Interviewer: The target is a beta-lactamase from Arcobacteraceae: MKKTIISLLIFSNLVNSTSFDILEEKYKLAKKYSSKKSKNYDIKKAYNILVDNVNKNHAKSQLLIGRFFLIGAAVEKDYEKALYYFKEASKQKEYNANCYIAYMYASGKGVFPNFGRANVFAKSEYARGNKVCKKVWKDYNLGKYPKDKGWNIGDYNKPVK

The starting minibinder is: KTIEEYGELLREWLRELGYSEEEVEAEAEDFMEQLREVEKDDDYEDDDDLNWFENGFGLLDDNE

Co-folded model of the target and the binder:
Amino acid sequence: MKKTIISLLIFSNLVNSTSFDILEEKYKLAKKYSSKKSKNYDIKKAYNILVDNVNKNHAKSQLLIGRFFLIGAAVEKDYEKALYYFKEASKQKEYNANCYIAYMYASGKGVFPNFGRANVFAKSEYARGNKVCKKVWKDYNLGKYPKDKGWNIGDYNKPVK
Amino acid sequence: KTIEEYGELLREWLRELGYSEEEVEAEAEDFMEQLREVEKDDDYEDDDDLNWFENGFGLLDDNE
């Protein structure tokens, strides 16, 4: 009984592993088409691949398409969509997205500027040496904000007193 | 995996998702063509996140 259930789960994982490999390969195609140094640079092709991958909940593609909306690559700039996709990627443990969320709060792109919130989003990846987080941290002096030991991502949902 | 192997894996997955055979073949051929196209790009350099981040900031013209 229990051994049979385990066997079924193993087969299900093999199918999921195959679909993940396809999504990863499509993501690599999108990266190559989005590289301005590439002979095959085609930002529209990159965007079209990313839309398909994002519809299949691919985390790295969510991060990359968020960057497209942030700068207006292949699409008109849309800070609301950029932030949405960065948060979706972060929920799937694509923590590089937190560096872009921190940038948006530090620069006020699509949100009211909030350096304390930017600090909270950048903190872990900054400590791990993430280069984008280090640049955002330096450019906006995030170490100056906040020293509140109770602050974390969840604290933004607390009622205003 | 070879390009043809990736093409066949995509066909199988799209069939499981309920796509018509016409759709399956069109998507698989497009995918394989894209793989062949980028395989020939010997000048390709993968942008790192910092380089893209800095250059993304510079997309706006700063001719002040």
């Amino acid at each position: 009984m229990k051994k049979t259930i385990i066997s079924l789960l193993i087969f299900s994982n093999l199918v999921n592993s195959t679909s993940f490999d396809i999504l990863e390969e499509k993501y690599k195609l999108a990266k190559k088409y989005s590289s301005k140094k590439s002979k095959n640079y085609d930002i529209k092709k990159a965007y079209n691949i990313l839309v398909d991958n994002v519809n299949k909940n691919h985390a790295k593609s969510q991060l990359l398409i968020g960057r497209f909306f942030l700068i207006g690559a292949a699409v008109e700039k849309d800070y609301e969509k950029a932030l949405y996709y960065f948060k979706e990627a972060s929920k799937q443990k694509e923590y590089n997205a937190n560096c872009y969320i921190a940038y948006m709060y530090a620069s006020g792109k699509g949100v009211f500027p909030n350096f304390g919130r930017a600090n909270v989003f950048a903190k872990s990846e900054y400590a791990r040496g993430n280069k984008v987080c280090k640049k955002v941290w330096k450019d906006y002096n995030l170490g100056k904000y906040p020293k509140d030991k109770g602050w974390n991502i969840g604290d933004y949902n607390k009622p205003v007193k | 995996k070879t390009i043809e192997e990736y093409g066949e894996l995509l066909r199988e997955w799209l069939r499981e998702l309920g796509y018509s055979e016409e759709e399956v073949e069109a998507e698989a051929e497009d995918f394989m063509e894209q793989l062949r196209e980028v395989e020939k790009d010997d000048d390709y350099e993968d942008d790192d996140d910092l380089n893209w981040f800095e250059n993304g900031f510079g997309l706006l013209d700063d001719n002040e």

Designer: All structures here are computed, and each mutation's effect is inferred from the predicted interface rather than measured.

Interviewer: What do F31Y and G56Y do to the binder?

Designer: They are predicted to destabilize the complex greatly. In helix 2, F31 rests against the target's I22, E25, K26 and L29, while loop residue G56 grazes target I71. The variant has no reliable pose, so a buried hydroxyl or a crowded loop is only a guess.

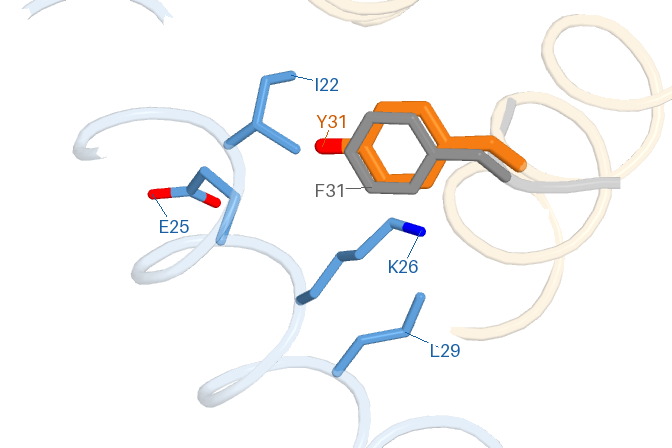
F31Y beside target I22, E25, K26 and L29, with the old side chain gray, the new one orange and target residues blue. Only one of the repeated predictions is pictured each time, with dashes for its possible hydrogen bonds; only those that persist from model to model count as bonds in the text.

Interviewer: What about Y44D, G56V and L59F?

Designer: This is expected to be a far weaker binder, and it cannot be placed with confidence. The parent's Y44 lies against target K32 and S35, and its L59 against target I71. Replacing glycine may also restrict the loop.

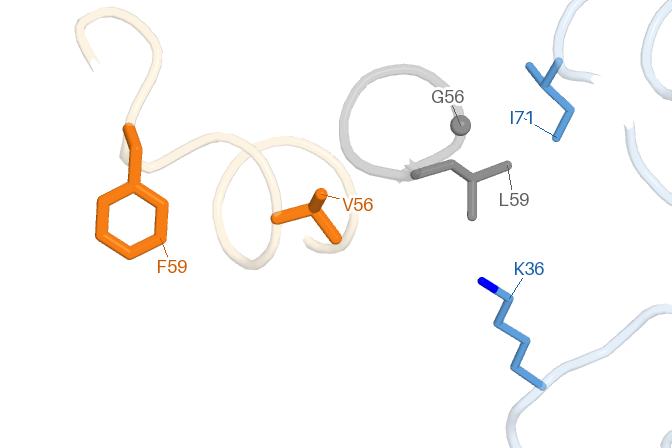
L59F and G56V overlaid on the parent's pose, near target K36 and I71.

Interviewer: And W13V, Y44P and D46T?

Designer: Binding is predicted to be severely impaired, with no dependable pose. W13 in helix 1 covers the target's S19, I22, L23 and K56, a patch probably too broad for valine. Threonine also lacks the charge for D46's salt bridge to target K31.

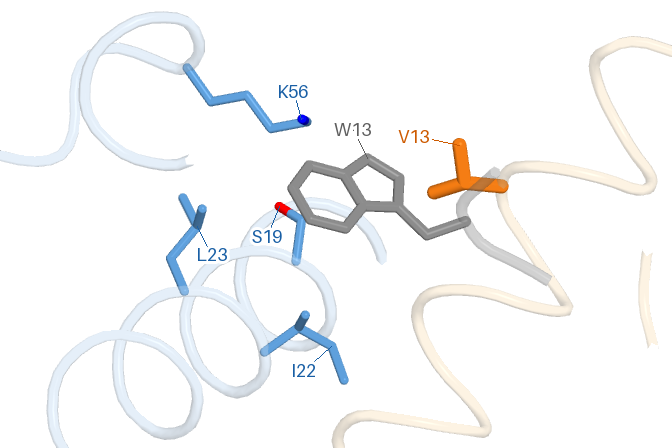
W13V overlaid on the parent's pose, with target S19, I22, L23 and K56.

Interviewer: Suppose W13V and Y44P come with D49G instead?

Designer: Again the complex is predicted to be greatly destabilized, its arrangement uncertain. This time the lost aspartate is the partner of target R67, though either shared mutation could be responsible.

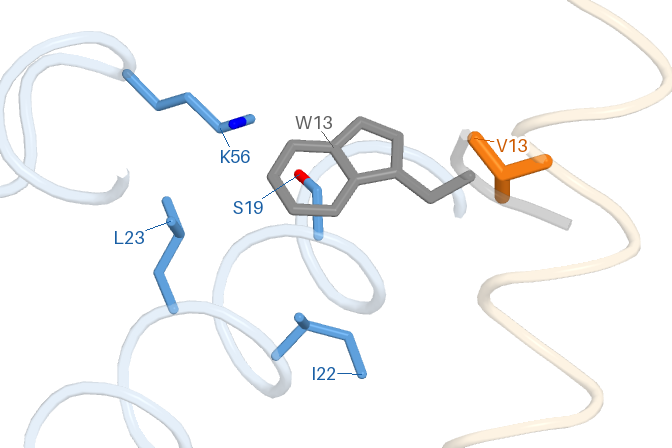
This variant's W13V in the parent's pose, beside target S19, I22, L23 and K56.

Interviewer: How do E45Y and L59D fare?

Designer: They are predicted to impair binding. E45's salt bridge to target K37 and L59's hydrophobic contact with target I71 both disappear. The pose shifts and binder L60 reaches I71, apparently without making up the loss.

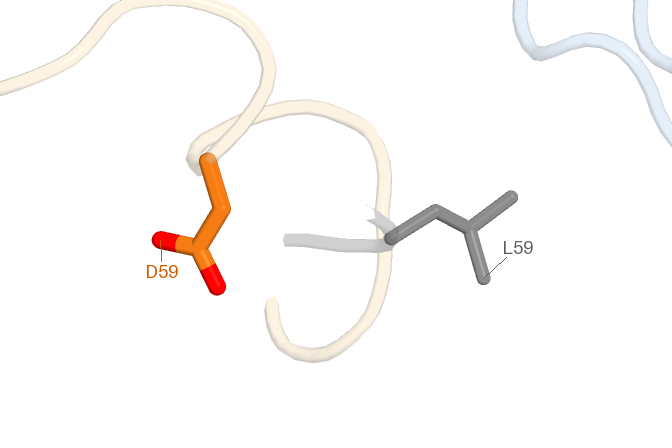
L59D, with the parent overlaid on the new pose and no target residue close enough to draw.

Interviewer: What of W13Y, Y44F and E54M?

Designer: A weaker binder is expected. F44 and M54 retain the old contacts, but Y13 keeps only target S19 and K56, losing I22 and L23. That suggests the larger tryptophan ring matters, although it isn't changed alone.

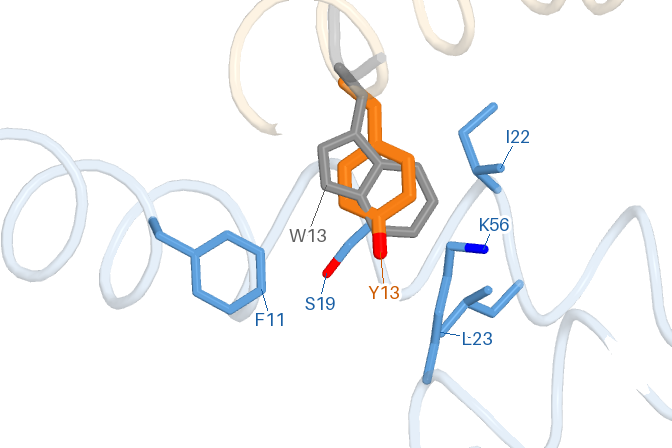
W13Y among target F11, S19, I22, L23 and K56.

Interviewer: And L9M, L17E and Q34M?

Designer: These are predicted to improve binding, so this variant becomes the parent. M9 adds target I22 to its contact with T18. M34 keeps target L29 and Y33 and also reaches K45 and I49. Flexible, nonpolar methionines plausibly fill out this surface. E17 makes no lasting contact, while binder E54 gains a salt bridge to target K135.

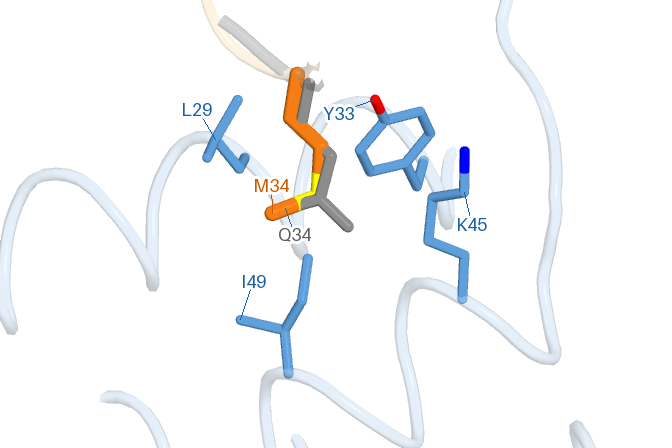
Q34M with target L29, Y33, K45 and I49.

Interviewer: From that parent, what do F31M, D49H and L50F do?

Designer: They are predicted to destabilize the complex severely, leaving no trustworthy pose. The binder gives up F31's ring and D49's negative charge, and adds bulk where L50 meets target K131 and K135. These effects can't be separated.

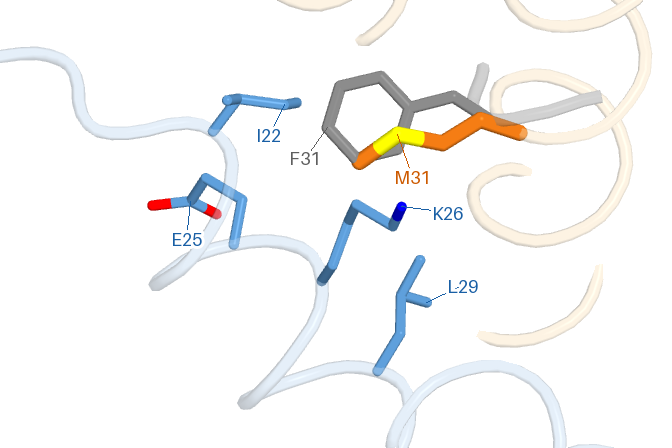
F31M with target I22, E25, K26 and L29.

Interviewer: How about L10V with E37F?

Designer: That is expected to be a much weaker binder, with no clear placement. Valine may fall short of target I22, and phenylalanine cannot reproduce E37's hydrogen bond to target Y33 or its salt bridge to K45.

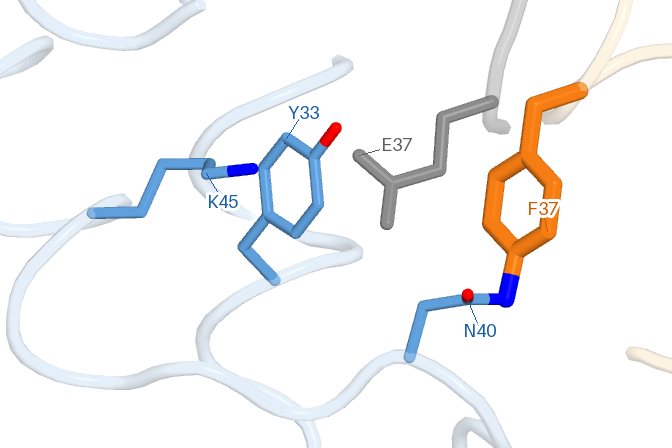
E37F beside target Y33, N40 and K45.

Interviewer: And L10Q with D41P?

Designer: The pair is predicted to impair binding sharply. Polar Q10 only brushes target I22, where leucine sits snugly. Proline loses D41's hydrogen bond to target S38 and its contact with K39, so both sites may contribute.

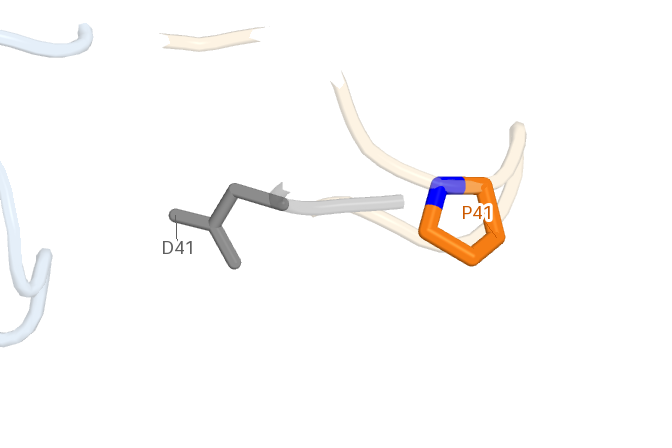
D41P, with the parent overlaid on the new pose and no target residue near enough to show.

Interviewer: What happens with Y6T, N51W and W52V?

Designer: They are predicted to destabilize the complex. W51 gains contacts with target R67, F68, I71 and A73, plus a hydrogen bond to the S34 backbone. However, T6 loses the hydrogen bond to target E25, V52 loses target I71, and in the shifted pose binder D49 no longer pairs with R67. The losses seem to outweigh the gains.

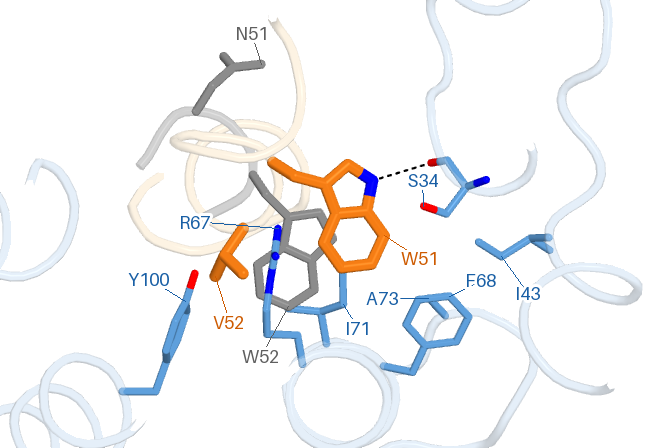
N51W and W52V near target S34, R67, F68, I71 and Y100, with the parent overlaid on the new pose.

Interviewer: What about E16I, V38Q and W52E?

Designer: A far weaker binder is expected. E52 forms a salt bridge with target R67 but surrenders tryptophan's packing against I71 and Y100. Q38 still touches target L29, K32 and Y33, where its amide may be costly to bury. I16 adds a contact with target F11.

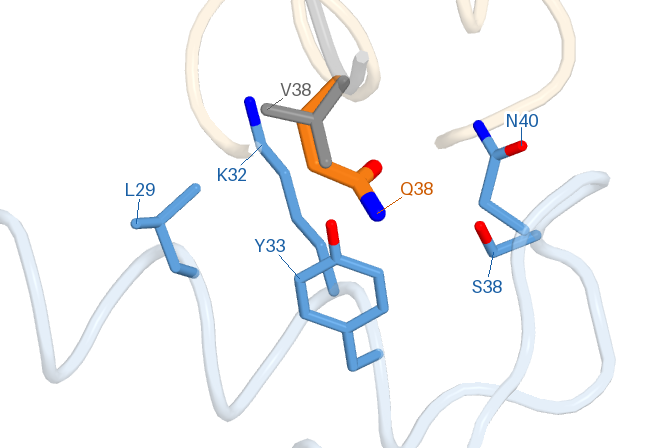
V38Q with target L29, K32, Y33, S38 and N40.

Interviewer: And E37V, Y44F and G58M?

Designer: Binding is predicted to be impaired. F44 preserves tyrosine's contacts and M58 makes no steady ones. The likeliest cause is V37, which loses the polar links to target Y33 and K45, though binder W52 also leaves target Y100.

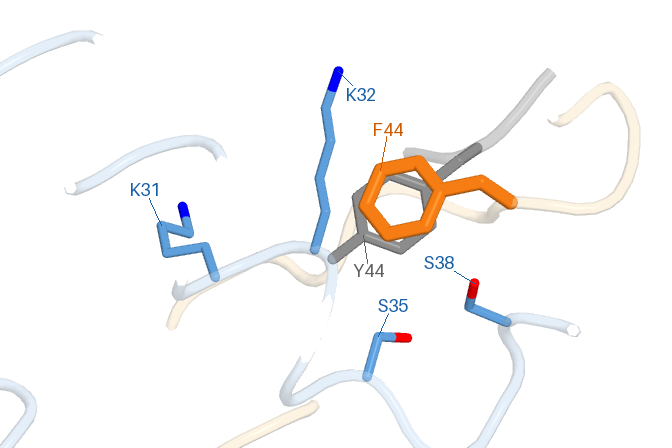
Y44F with target K31, K32, S35 and S38.

Interviewer: How do Y44P, D48S and E54D fare?

Designer: They are predicted to stabilize the complex, and all are carried forward. Their own contacts don't explain it, since each loses some. The pose shifts, however, and binder D41 gains a salt bridge to target K32 and a hydrogen bond to N40. Proline might reshape the loop, but it also appears in the poor W13V variants, so any benefit depends on its company.

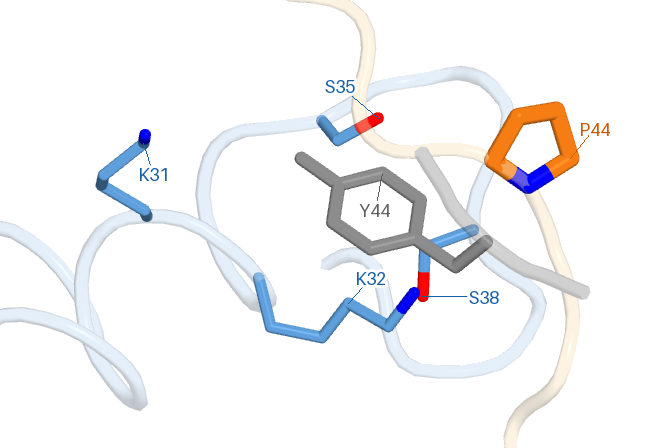
Y44P with target K31, K32, S35 and S38.

Interviewer: What do E16W, E37A and D47S do to this parent?

Designer: They are predicted to impair binding greatly. A37 keeps a backbone hydrogen bond to target N40 but loses Y33 and K45, and S47 drops a salt bridge to target R67. The pose moves, and W16's packing against target F11 and V15 apparently cannot compensate.

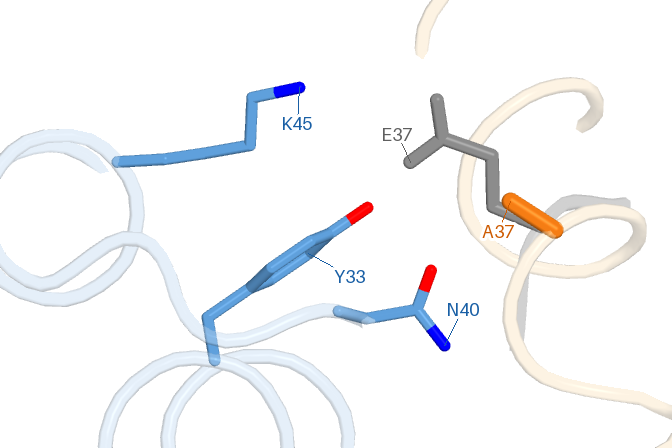
E37A beside target Y33, N40 and K45.

Interviewer: And W13T with F53Q?

Designer: This variant is expected to be a weaker binder. Small T13 merely skims target T18 and S19, and Q53 loses phenylalanine's contact with target K135. Either missing ring could account for it.

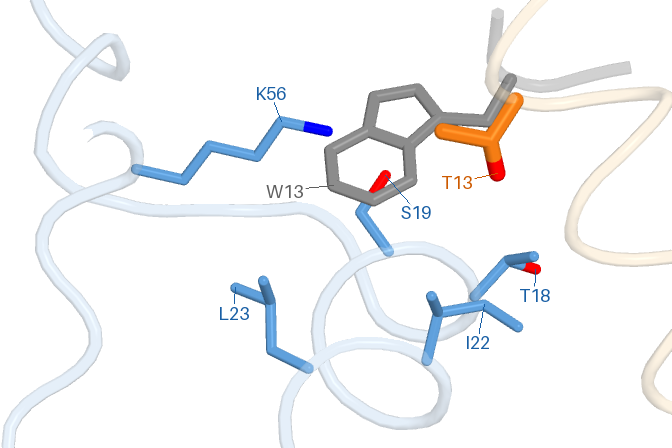
W13T among target T18, S19, I22, L23 and K56.

Interviewer: What about M9I and D41Y?

Designer: The complex is predicted to be strongly destabilized, with no credible pose. The parent's D41 engages target K32, S38, K39 and N40, a polar site probably ill suited to a bulky, uncharged ring. Branched I9 might also fit target T18 and I22 less well.

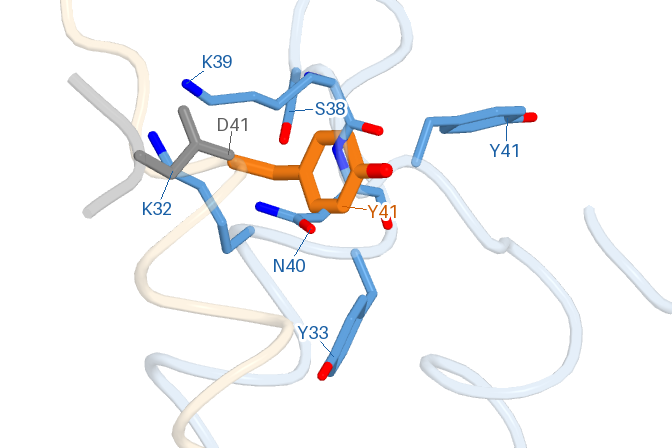
D41Y overlaid on the parent's pose, near target K32, S38, K39 and N40.

Interviewer: And K1R with E45V?

Designer: Together they are predicted to improve binding, and both are kept. R1 forms a salt bridge with target D21, where the parent's lysine has no steady contact. V45 trades a salt bridge with target K31 for packing against K31 and K32, presumably along their hydrocarbon stems. Binder D41 also gains a backbone hydrogen bond to K32.

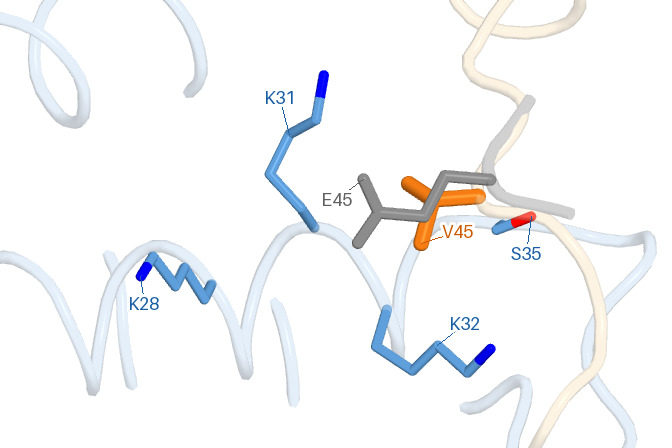
E45V with target K28, K31, K32 and S35.

Interviewer: Which design is best overall?

Designer: That one, which is expected to be a far stronger binder than the start. It carries K1R, L9M, L17E, Q34M, Y44P, E45V, D48S and E54D: RTIEEYGEMLREWLREEGYSEEEVEAEAEDFMEMLREVEKDDDPVDDSDLNWFDNGFGLLDDNE

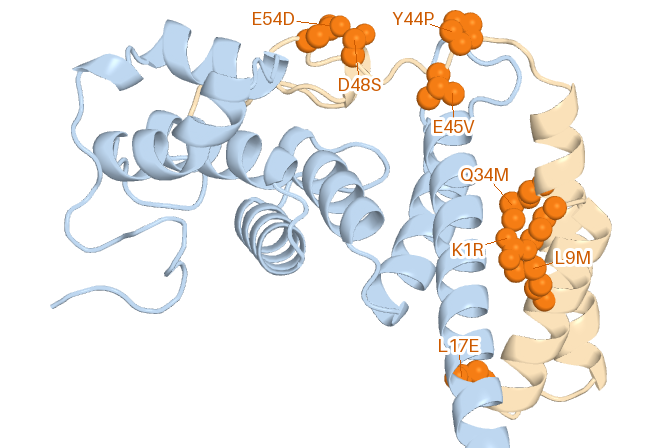
The final complex, with the target pale blue, the binder pale orange and side chains that differ from the start as orange spheres.

Interviewer: So what does this target want from a binder?

Designer: The predictions favor a nonpolar helical face against the target's I22, L23, L29 and I49, with large rings at binder W13 and F31 and aliphatic side chains at M9, L10, M34 and V38. Alongside it, binder R1 and Y6 make polar links to target D21 and E25.

They also favor well-placed acids: binder E37 at target Y33, D41 at target K32, S38 and N40, and D47 at target R67. In the binder's loop, hydrophobic L50 meets target F68 and I71, W52 meets target Y100, Y103, V132 and V136, and F53 meets target K135.

They disfavor shrinking binder W13 or W52, replacing F31 or L10, and removing the acids at 37 and 41. Because the mutations always come in groups, each preference remains an inference.